# Substitutions in an antibody Fv against a PadR family regulator

The target is a PadR family DNA-binding transcriptional regulator from Bacteroidota, possibly a single domain of it.

Target sequence: MAISNELFKGTLQTIILHLLSENERMYGYEITQKVKSVTQGELLLKEGALYPALHKLEAAGLLETSTEIVDNRLRKYYALSKDGKAEVLNKLQEARDFIQNLQLLLNLKPSY

Starting Fv, numbered sequentially along each chain: VH: QVQLQESGPGLVKPSETLSLTCTVSGFPVTSHDNHWVRQAPGKGLEWLGVIITSGKTAYNTPFTSRLTISVDTSKNQFSLKLSSVTAADTAVYYCARALETYFDHWGQGTLVTVSS VL: EIVLTQSPDFQSVTPKEKVTITCRASQSVDTDLHWYQQKPDQSPKLLIKHASTLDSGIPSRFSGSGSGTDFTLTINSLEAEDAATYYCQQTYDLPWTFGQGTKLEIK

This is the structural model for those sequences.
């Protein structure tokens, strides 16, 4: 990842919630690979940032976790809780507002 | 900081039960899947089993009749009991925490010798 | 049960040389293959997870590659502190299994 951890701090929870809204459940490594694939390798989500964010979201009641033994496999999955599903739209709106305000403050041209 | 530490007797007689405890700190014992791994002297690593966050267990096939893994949340510990031991059970026993599928933290290991 | 076969069992190496260790699985494990380093009288230490991802704090001279059945751990420019036994581990299916180990010694 070429971008500092501070630039990612405020958006990581929103990214996780969004990915889990598009997928029924994911384990942590899948989340890192999805971020990498969607951004064509430009953003690399490190485990040192991922797992504290997952824990914080779980503690806030926005995620459910399960460890399953299915077909001789052991996997820990993360999914949106009922509250997490309700919160995704609010978090996406907050991200939109932040991006718009940041563009204004930094005098940046809109991407689109 | 995350730490795991094995404790228990270093000498066990044949046919008796080997009993070990792993004390964890820096995380609740119920927040991760916790495993036991052993290593016979001069040999490789052997996975014994796991207790997952729900309290369910899975054991390696040769141990399904002899092995019990349990958790004590009040002491932040998980434990191993291996019954009917023989000299083949002499090994260094490790407790380990899995971050999903790989072991991100290991205990320092404790040697258990099975000898009369 | 998935058997992991490492090669070589043992290698005596000169500092600063490149070392390659292989791990072959008896059936596909996708990328659920991890590498550990164990120094004498110490517990194992995670080096590489998911075949190719270096764990935090591990020197960049270590790298991993592979998927499916054939995996490689590479040490570019070996250092004296790298003398250890190296294990691959699969976590694709229960029971989880380790390779038999590869011992590296310094000449």

All structures and binding outcomes here are computer predictions, not measurements.

## Heavy CDR3 and CDR2

The first design changes heavy leucine 99 to glutamate and is predicted to improve binding. The leucine rests against target Tyr51, whereas the glutamate lies against target His55, hydrogen-bonds to it and forms a salt bridge with target Lys76. An acid probably suits this polar, positively charged patch better than a hydrocarbon. This design becomes the parent sequence.

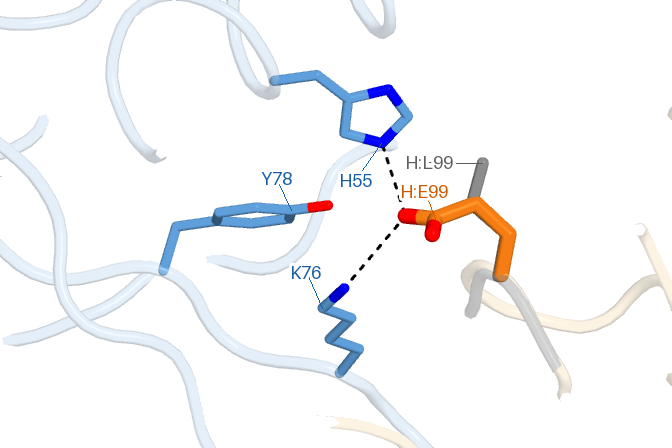
Heavy leucine 99 (gray, overlaid on the new pose) to glutamate (orange), with target His55, Lys76 and Tyr78 in blue. The close-ups each come from a single predicted structure, whose polar contacts are dashed; a bond that most other predictions lack is treated as absent in the text.

Changing heavy isoleucine 52 to phenylalanine brings a large predicted loss. Isoleucine fits against target Thr67, Glu68 and Ile69, while the variant cannot be placed reliably. The ring may be too bulky to sit along this strand, and isoleucine stays.

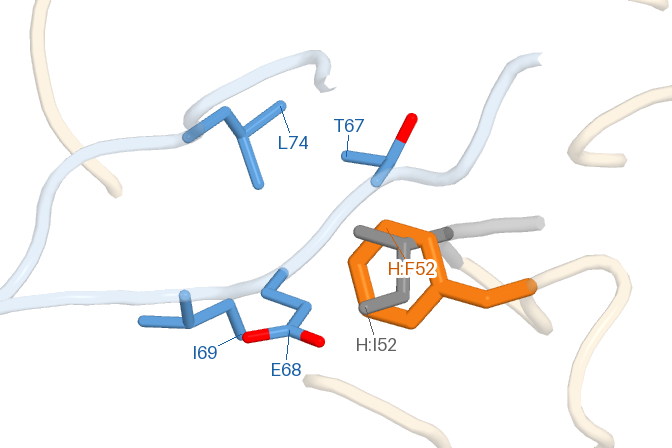
Heavy isoleucine 52 to phenylalanine, beside target Thr67, Glu68, Ile69 and Leu74.

## Around the target's strand and loop

Light leucine 94 to tyrosine is predicted to impair binding severely. Leucine hydrogen-bonds through its backbone to target Asn72 and nestles against Asn72 and Leu74. The variant has no dependable pose, so crowding by the larger ring is only a possible explanation. The substitution is dropped.

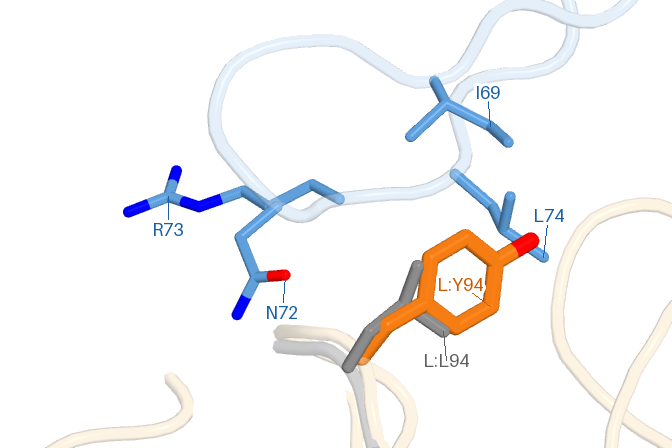
Light leucine 94 to tyrosine, overlaid on the parent pose, near target Asn72, Arg73 and Leu74.

With heavy alanine 98 to glycine and light aspartate 93 to leucine, predicted binding is essentially unchanged. Heavy position 98 makes no lasting contact either way. Light position 93 trades a salt bridge with target Arg73 for packing against Asn72 and Arg73. Next door, light Leu94 shifts from target Leu74 to Ile69 and loses a hydrogen bond to Asn72. These changes may offset each other, and neither substitution is kept.

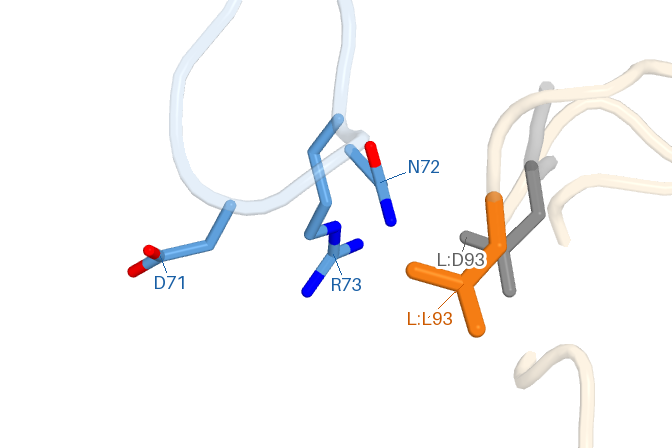
Light aspartate 93 to leucine, with target Asp71, Asn72 and Arg73.

Heavy alanine 58 to valine leaves predicted binding about the same. Alanine only grazes target Ile69 and valine meets it more fully, but the added contact comes with the loss of heavy Val50's packing against target Leu74. The parent sequence keeps alanine.

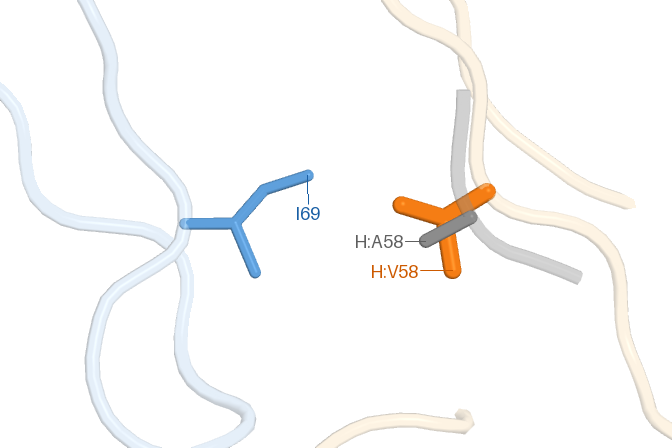
Heavy alanine 58 to valine, next to target Ile69.

## The heavy loops and light CDR3

A design combining heavy isoleucine 52 to serine with heavy glutamate 99 to tyrosine is predicted to diminish binding. Serine still touches target Thr67 and hydrogen-bonds to its backbone, but no longer reaches Glu68 or Ile69. Tyrosine hydrogen-bonds to target His55 and Glu58 but gives up the Lys76 salt bridge, and light His50 stops packing against target Glu47. Lost packing, lost charge or both could be responsible. Neither substitution is carried forward.

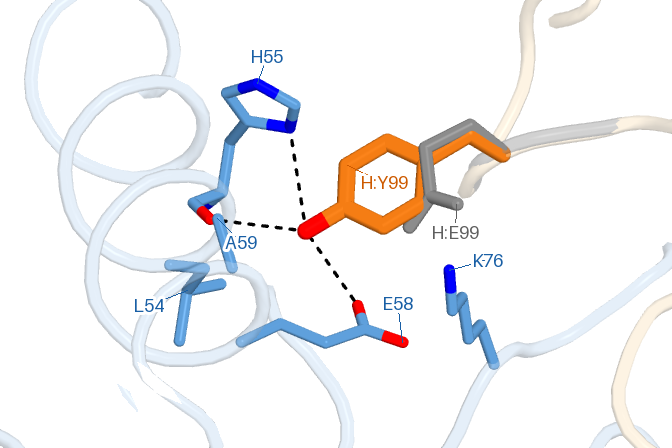
Heavy glutamate 99 to tyrosine, with the parent overlaid on the new pose, near target His55, Glu58 and Lys76.

Heavy glutamate 100 to glycine, together with heavy tyrosine 102 to phenylalanine, makes little difference to predicted binding. The glutamate lies against target Tyr51, Lys76 and Tyr78 and hydrogen-bonds to Tyr78, whereas glycine merely brushes Lys76. Heavy position 102 loses a marginal contact with target His55, and heavy Glu99 loses its hydrogen bond there. The contacts do not explain why these losses cost so little. The parent sequence stands.

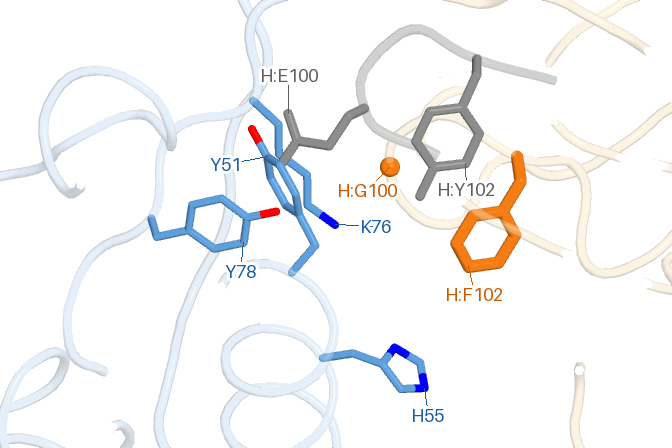
Heavy glutamate 100 to glycine and heavy tyrosine 102 to phenylalanine, with target Tyr51, His55, Lys76 and Tyr78.

Predicted binding is reduced by changing light leucine 94 to threonine. No reliable pose shows what becomes of leucine's contacts with target Asn72 and Leu74. Since a small polar residue and a large aromatic one both fall short, the site may need leucine's shape as well as its hydrophobicity. Leucine is retained.

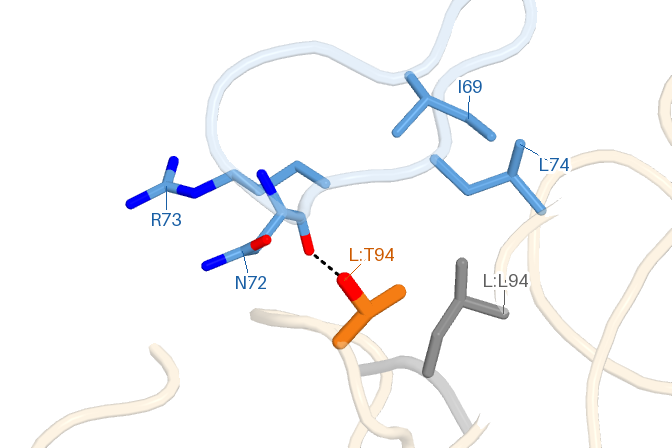
Light leucine 94 to threonine, among target Ile69, Asn72, Arg73 and Leu74.

## Light CDR2 and the target's helix

Light histidine 50 to phenylalanine is predicted to boost binding. Histidine touches and hydrogen-bonds to target Glu47. Phenylalanine gives up that bond but spans Glu47 and Tyr51, a helical turn apart, suggesting that a larger, less polar ring covers this surface better. Meanwhile, heavy Glu99 gains a backbone hydrogen bond to target Lys76, and heavy Glu100 trades packing against Lys76 for a hydrogen bond to target His55. The substitution joins the parent sequence.

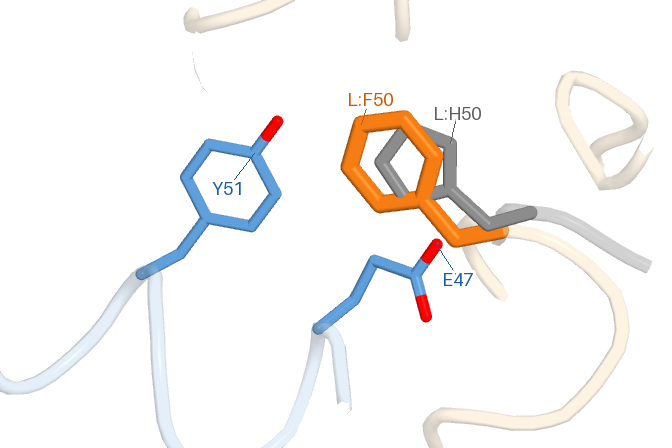
Light histidine 50 to phenylalanine, beside target Glu47 and Tyr51.

## The surface from target Ile69 to Leu74

In this new parent sequence, heavy alanine 58 to valine gives neither a clear predicted gain nor a loss. Valine again firms up a glancing contact with target Ile69, and this time heavy Ile52 loses its packing against target Glu68. A closer local fit need not help the interface as a whole, and alanine remains.

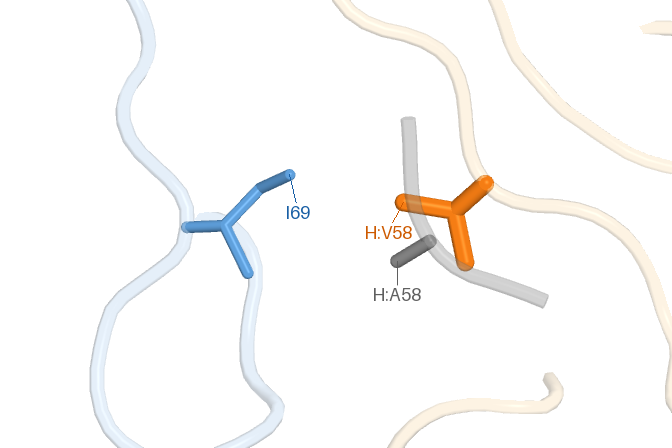
Heavy alanine 58 to valine, with target Ile69.

Pairing light aspartate 30 to leucine with light leucine 94 to lysine sharply reduces predicted binding. In the parent sequence, light Asp30 has no stable target contact, while light Leu94 holds target Asn72 and Leu74. The variant's pose is too uncertain to interpret. Earlier losses at position 94 make lysine the likelier cause, though this design does not separate the two. Both are discarded.

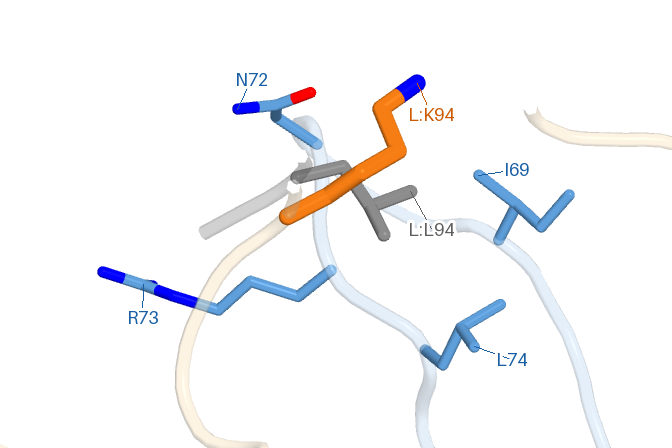
Light leucine 94 to lysine, near target Ile69, Asn72, Arg73 and Leu74.

## Heavy CDR3 at target His55 and Lys76

Shortening heavy glutamate 99 to aspartate leaves predicted binding roughly level. Aspartate keeps the salt bridge with target Lys76 but loses the backbone hydrogen bond to it and the contacts with target His55. It also avoids a close approach to the like-charged target Glu58. The charge pairing may therefore matter more than the reach. Glutamate stays in the parent sequence.

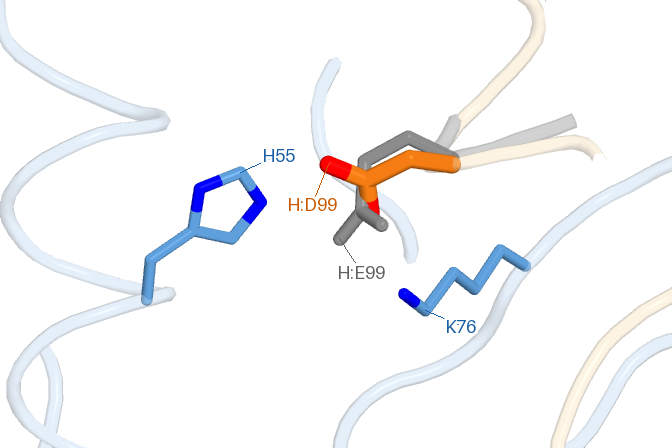
Heavy glutamate 99 to aspartate, with target His55 and Lys76.

Reverting heavy glutamate 99 to leucine produces a predicted loss. Leucine only skims target His55 and cannot pair with Lys76, and heavy Glu100 loses its hydrogen bond to His55. With both acids outperforming leucine, negative charge looks like the useful property here. The reversion is not kept.

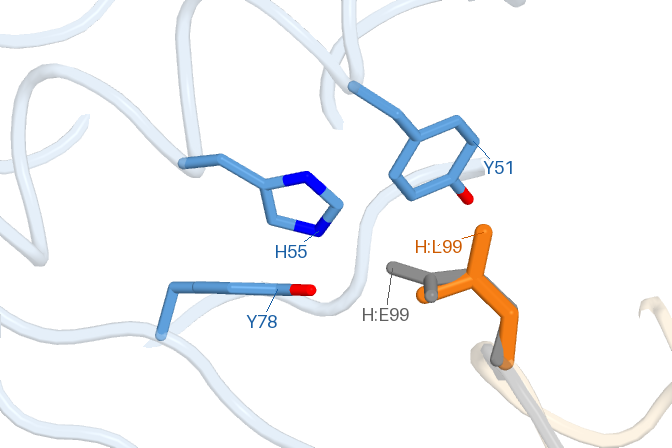
Heavy glutamate 99 to leucine, with the parent overlaid on the new pose, near target Tyr51, His55 and Tyr78.

## The light loops and heavy CDR1

Light aspartate 30 to leucine and light tyrosine 92 to aspartate together yield a predicted gain. Position 30, previously without a stable partner, now settles against target Tyr29. Position 92 exchanges packing against target Arg73 for a salt bridge and a backbone hydrogen bond. Light Asp93 gives up its own bridge to Arg73 and hydrogen-bonds to target Asn72. Leucine suits an aromatic neighbor and aspartate a basic one, so either could contribute. Both enter the parent sequence.

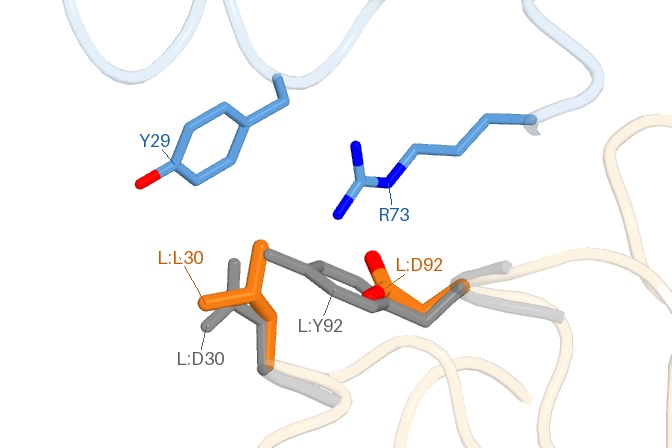
Light tyrosine 92 to aspartate and light aspartate 30 to leucine, with target Tyr29 and Arg73.

Predicted binding holds about steady with heavy histidine 35 to tyrosine and light threonine 53 to asparagine. Heavy position 35 scarcely reaches target Leu74 with either side chain. Light position 53 goes from resting on target Gly48 to faint contact with Glu47 and Gly48, and light Leu94 loses its packing against target Leu74. Neither substitution adds a firm contact, and neither is adopted.

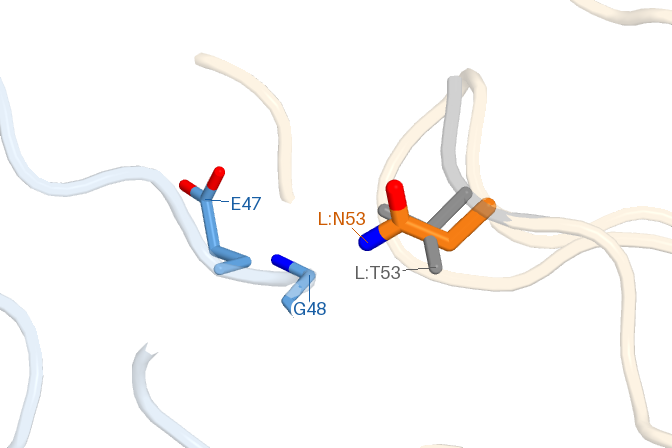
Light threonine 53 to asparagine, beside target Glu47 and Gly48.

Light phenylalanine 50 to isoleucine is predicted to impair binding. Both side chains meet target Glu47 and Tyr51, so the contact partners alone do not explain the loss. A flat ring may cover them better than a branched chain does, and phenylalanine stays.

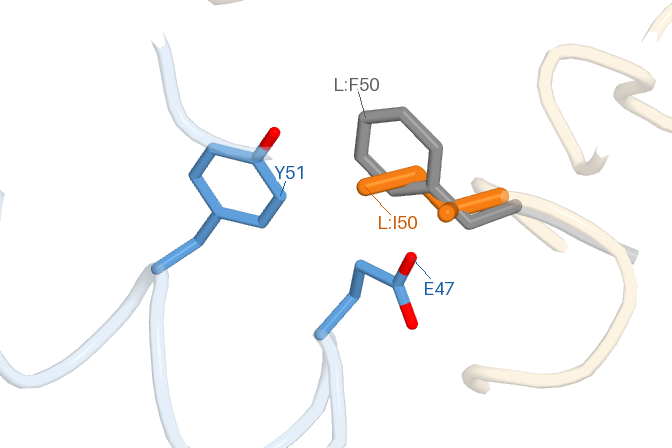
Light phenylalanine 50 to isoleucine, with target Glu47 and Tyr51.

Changing light phenylalanine 50 to valine is predicted to diminish binding. Valine still touches target Glu47 but falls short of Tyr51, and light Leu30 loses contact with target Tyr29. Along with the histidine and isoleucine results, this suggests a preference for a broad, nonpolar ring. The parent sequence is retained.

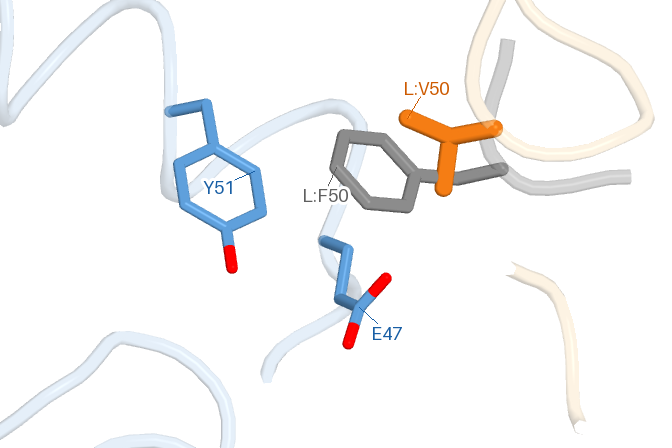
Light phenylalanine 50 to valine, near target Glu47 and Tyr51.

## The interface as a whole

The best design carries heavy Glu99 and light Leu30, Phe50 and Asp92. Its predicted binding is greatly improved over the start, and its interface is modelled with moderate confidence.

Its sequence: VH: QVQLQESGPGLVKPSETLSLTCTVSGFPVTSHDNHWVRQAPGKGLEWLGVIITSGKTAYNTPFTSRLTISVDTSKNQFSLKLSSVTAADTAVYYCARAEETYFDHWGQGTLVTVSS VL: EIVLTQSPDFQSVTPKEKVTITCRASQSVLTDLHWYQQKPDQSPKLLIKFASTLDSGIPSRFSGSGSGTDFTLTINSLEAEDAATYYCQQTDDLPWTFGQGTKLEIK

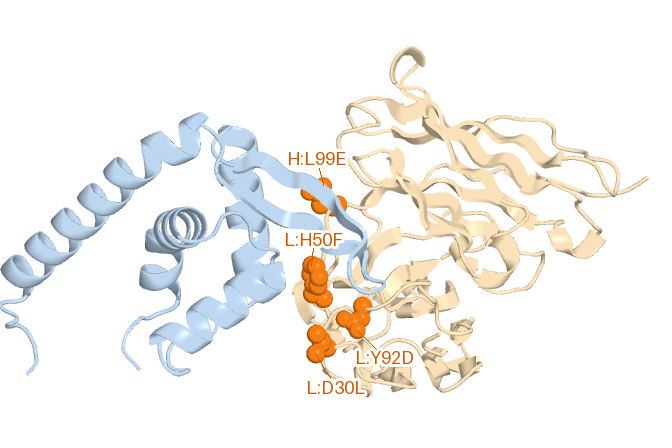
The whole complex, with the target pale blue, the binder pale orange and side chains that differ from the start as orange spheres.

The predictions favor an acid at heavy position 99, facing target Lys76, and phenylalanine at light position 50, lying across target Glu47 and Tyr51. They favor keeping light Leu94 against target Asn72 and Leu74, and heavy Ile52 along the target strand from Thr67 to Ile69. Light Leu30 by target Tyr29 and light Asp92 by target Arg73 are favored as a pair, with their separate contributions unknown.

The same predictions argue against tyrosine, threonine and probably lysine at light position 94, phenylalanine at heavy position 52, leucine at heavy position 99, and isoleucine or valine at light position 50. Extra packing at heavy position 58 offers no predicted benefit, so matching shape and charge at the sensitive positions appears to matter more than simply adding contacts.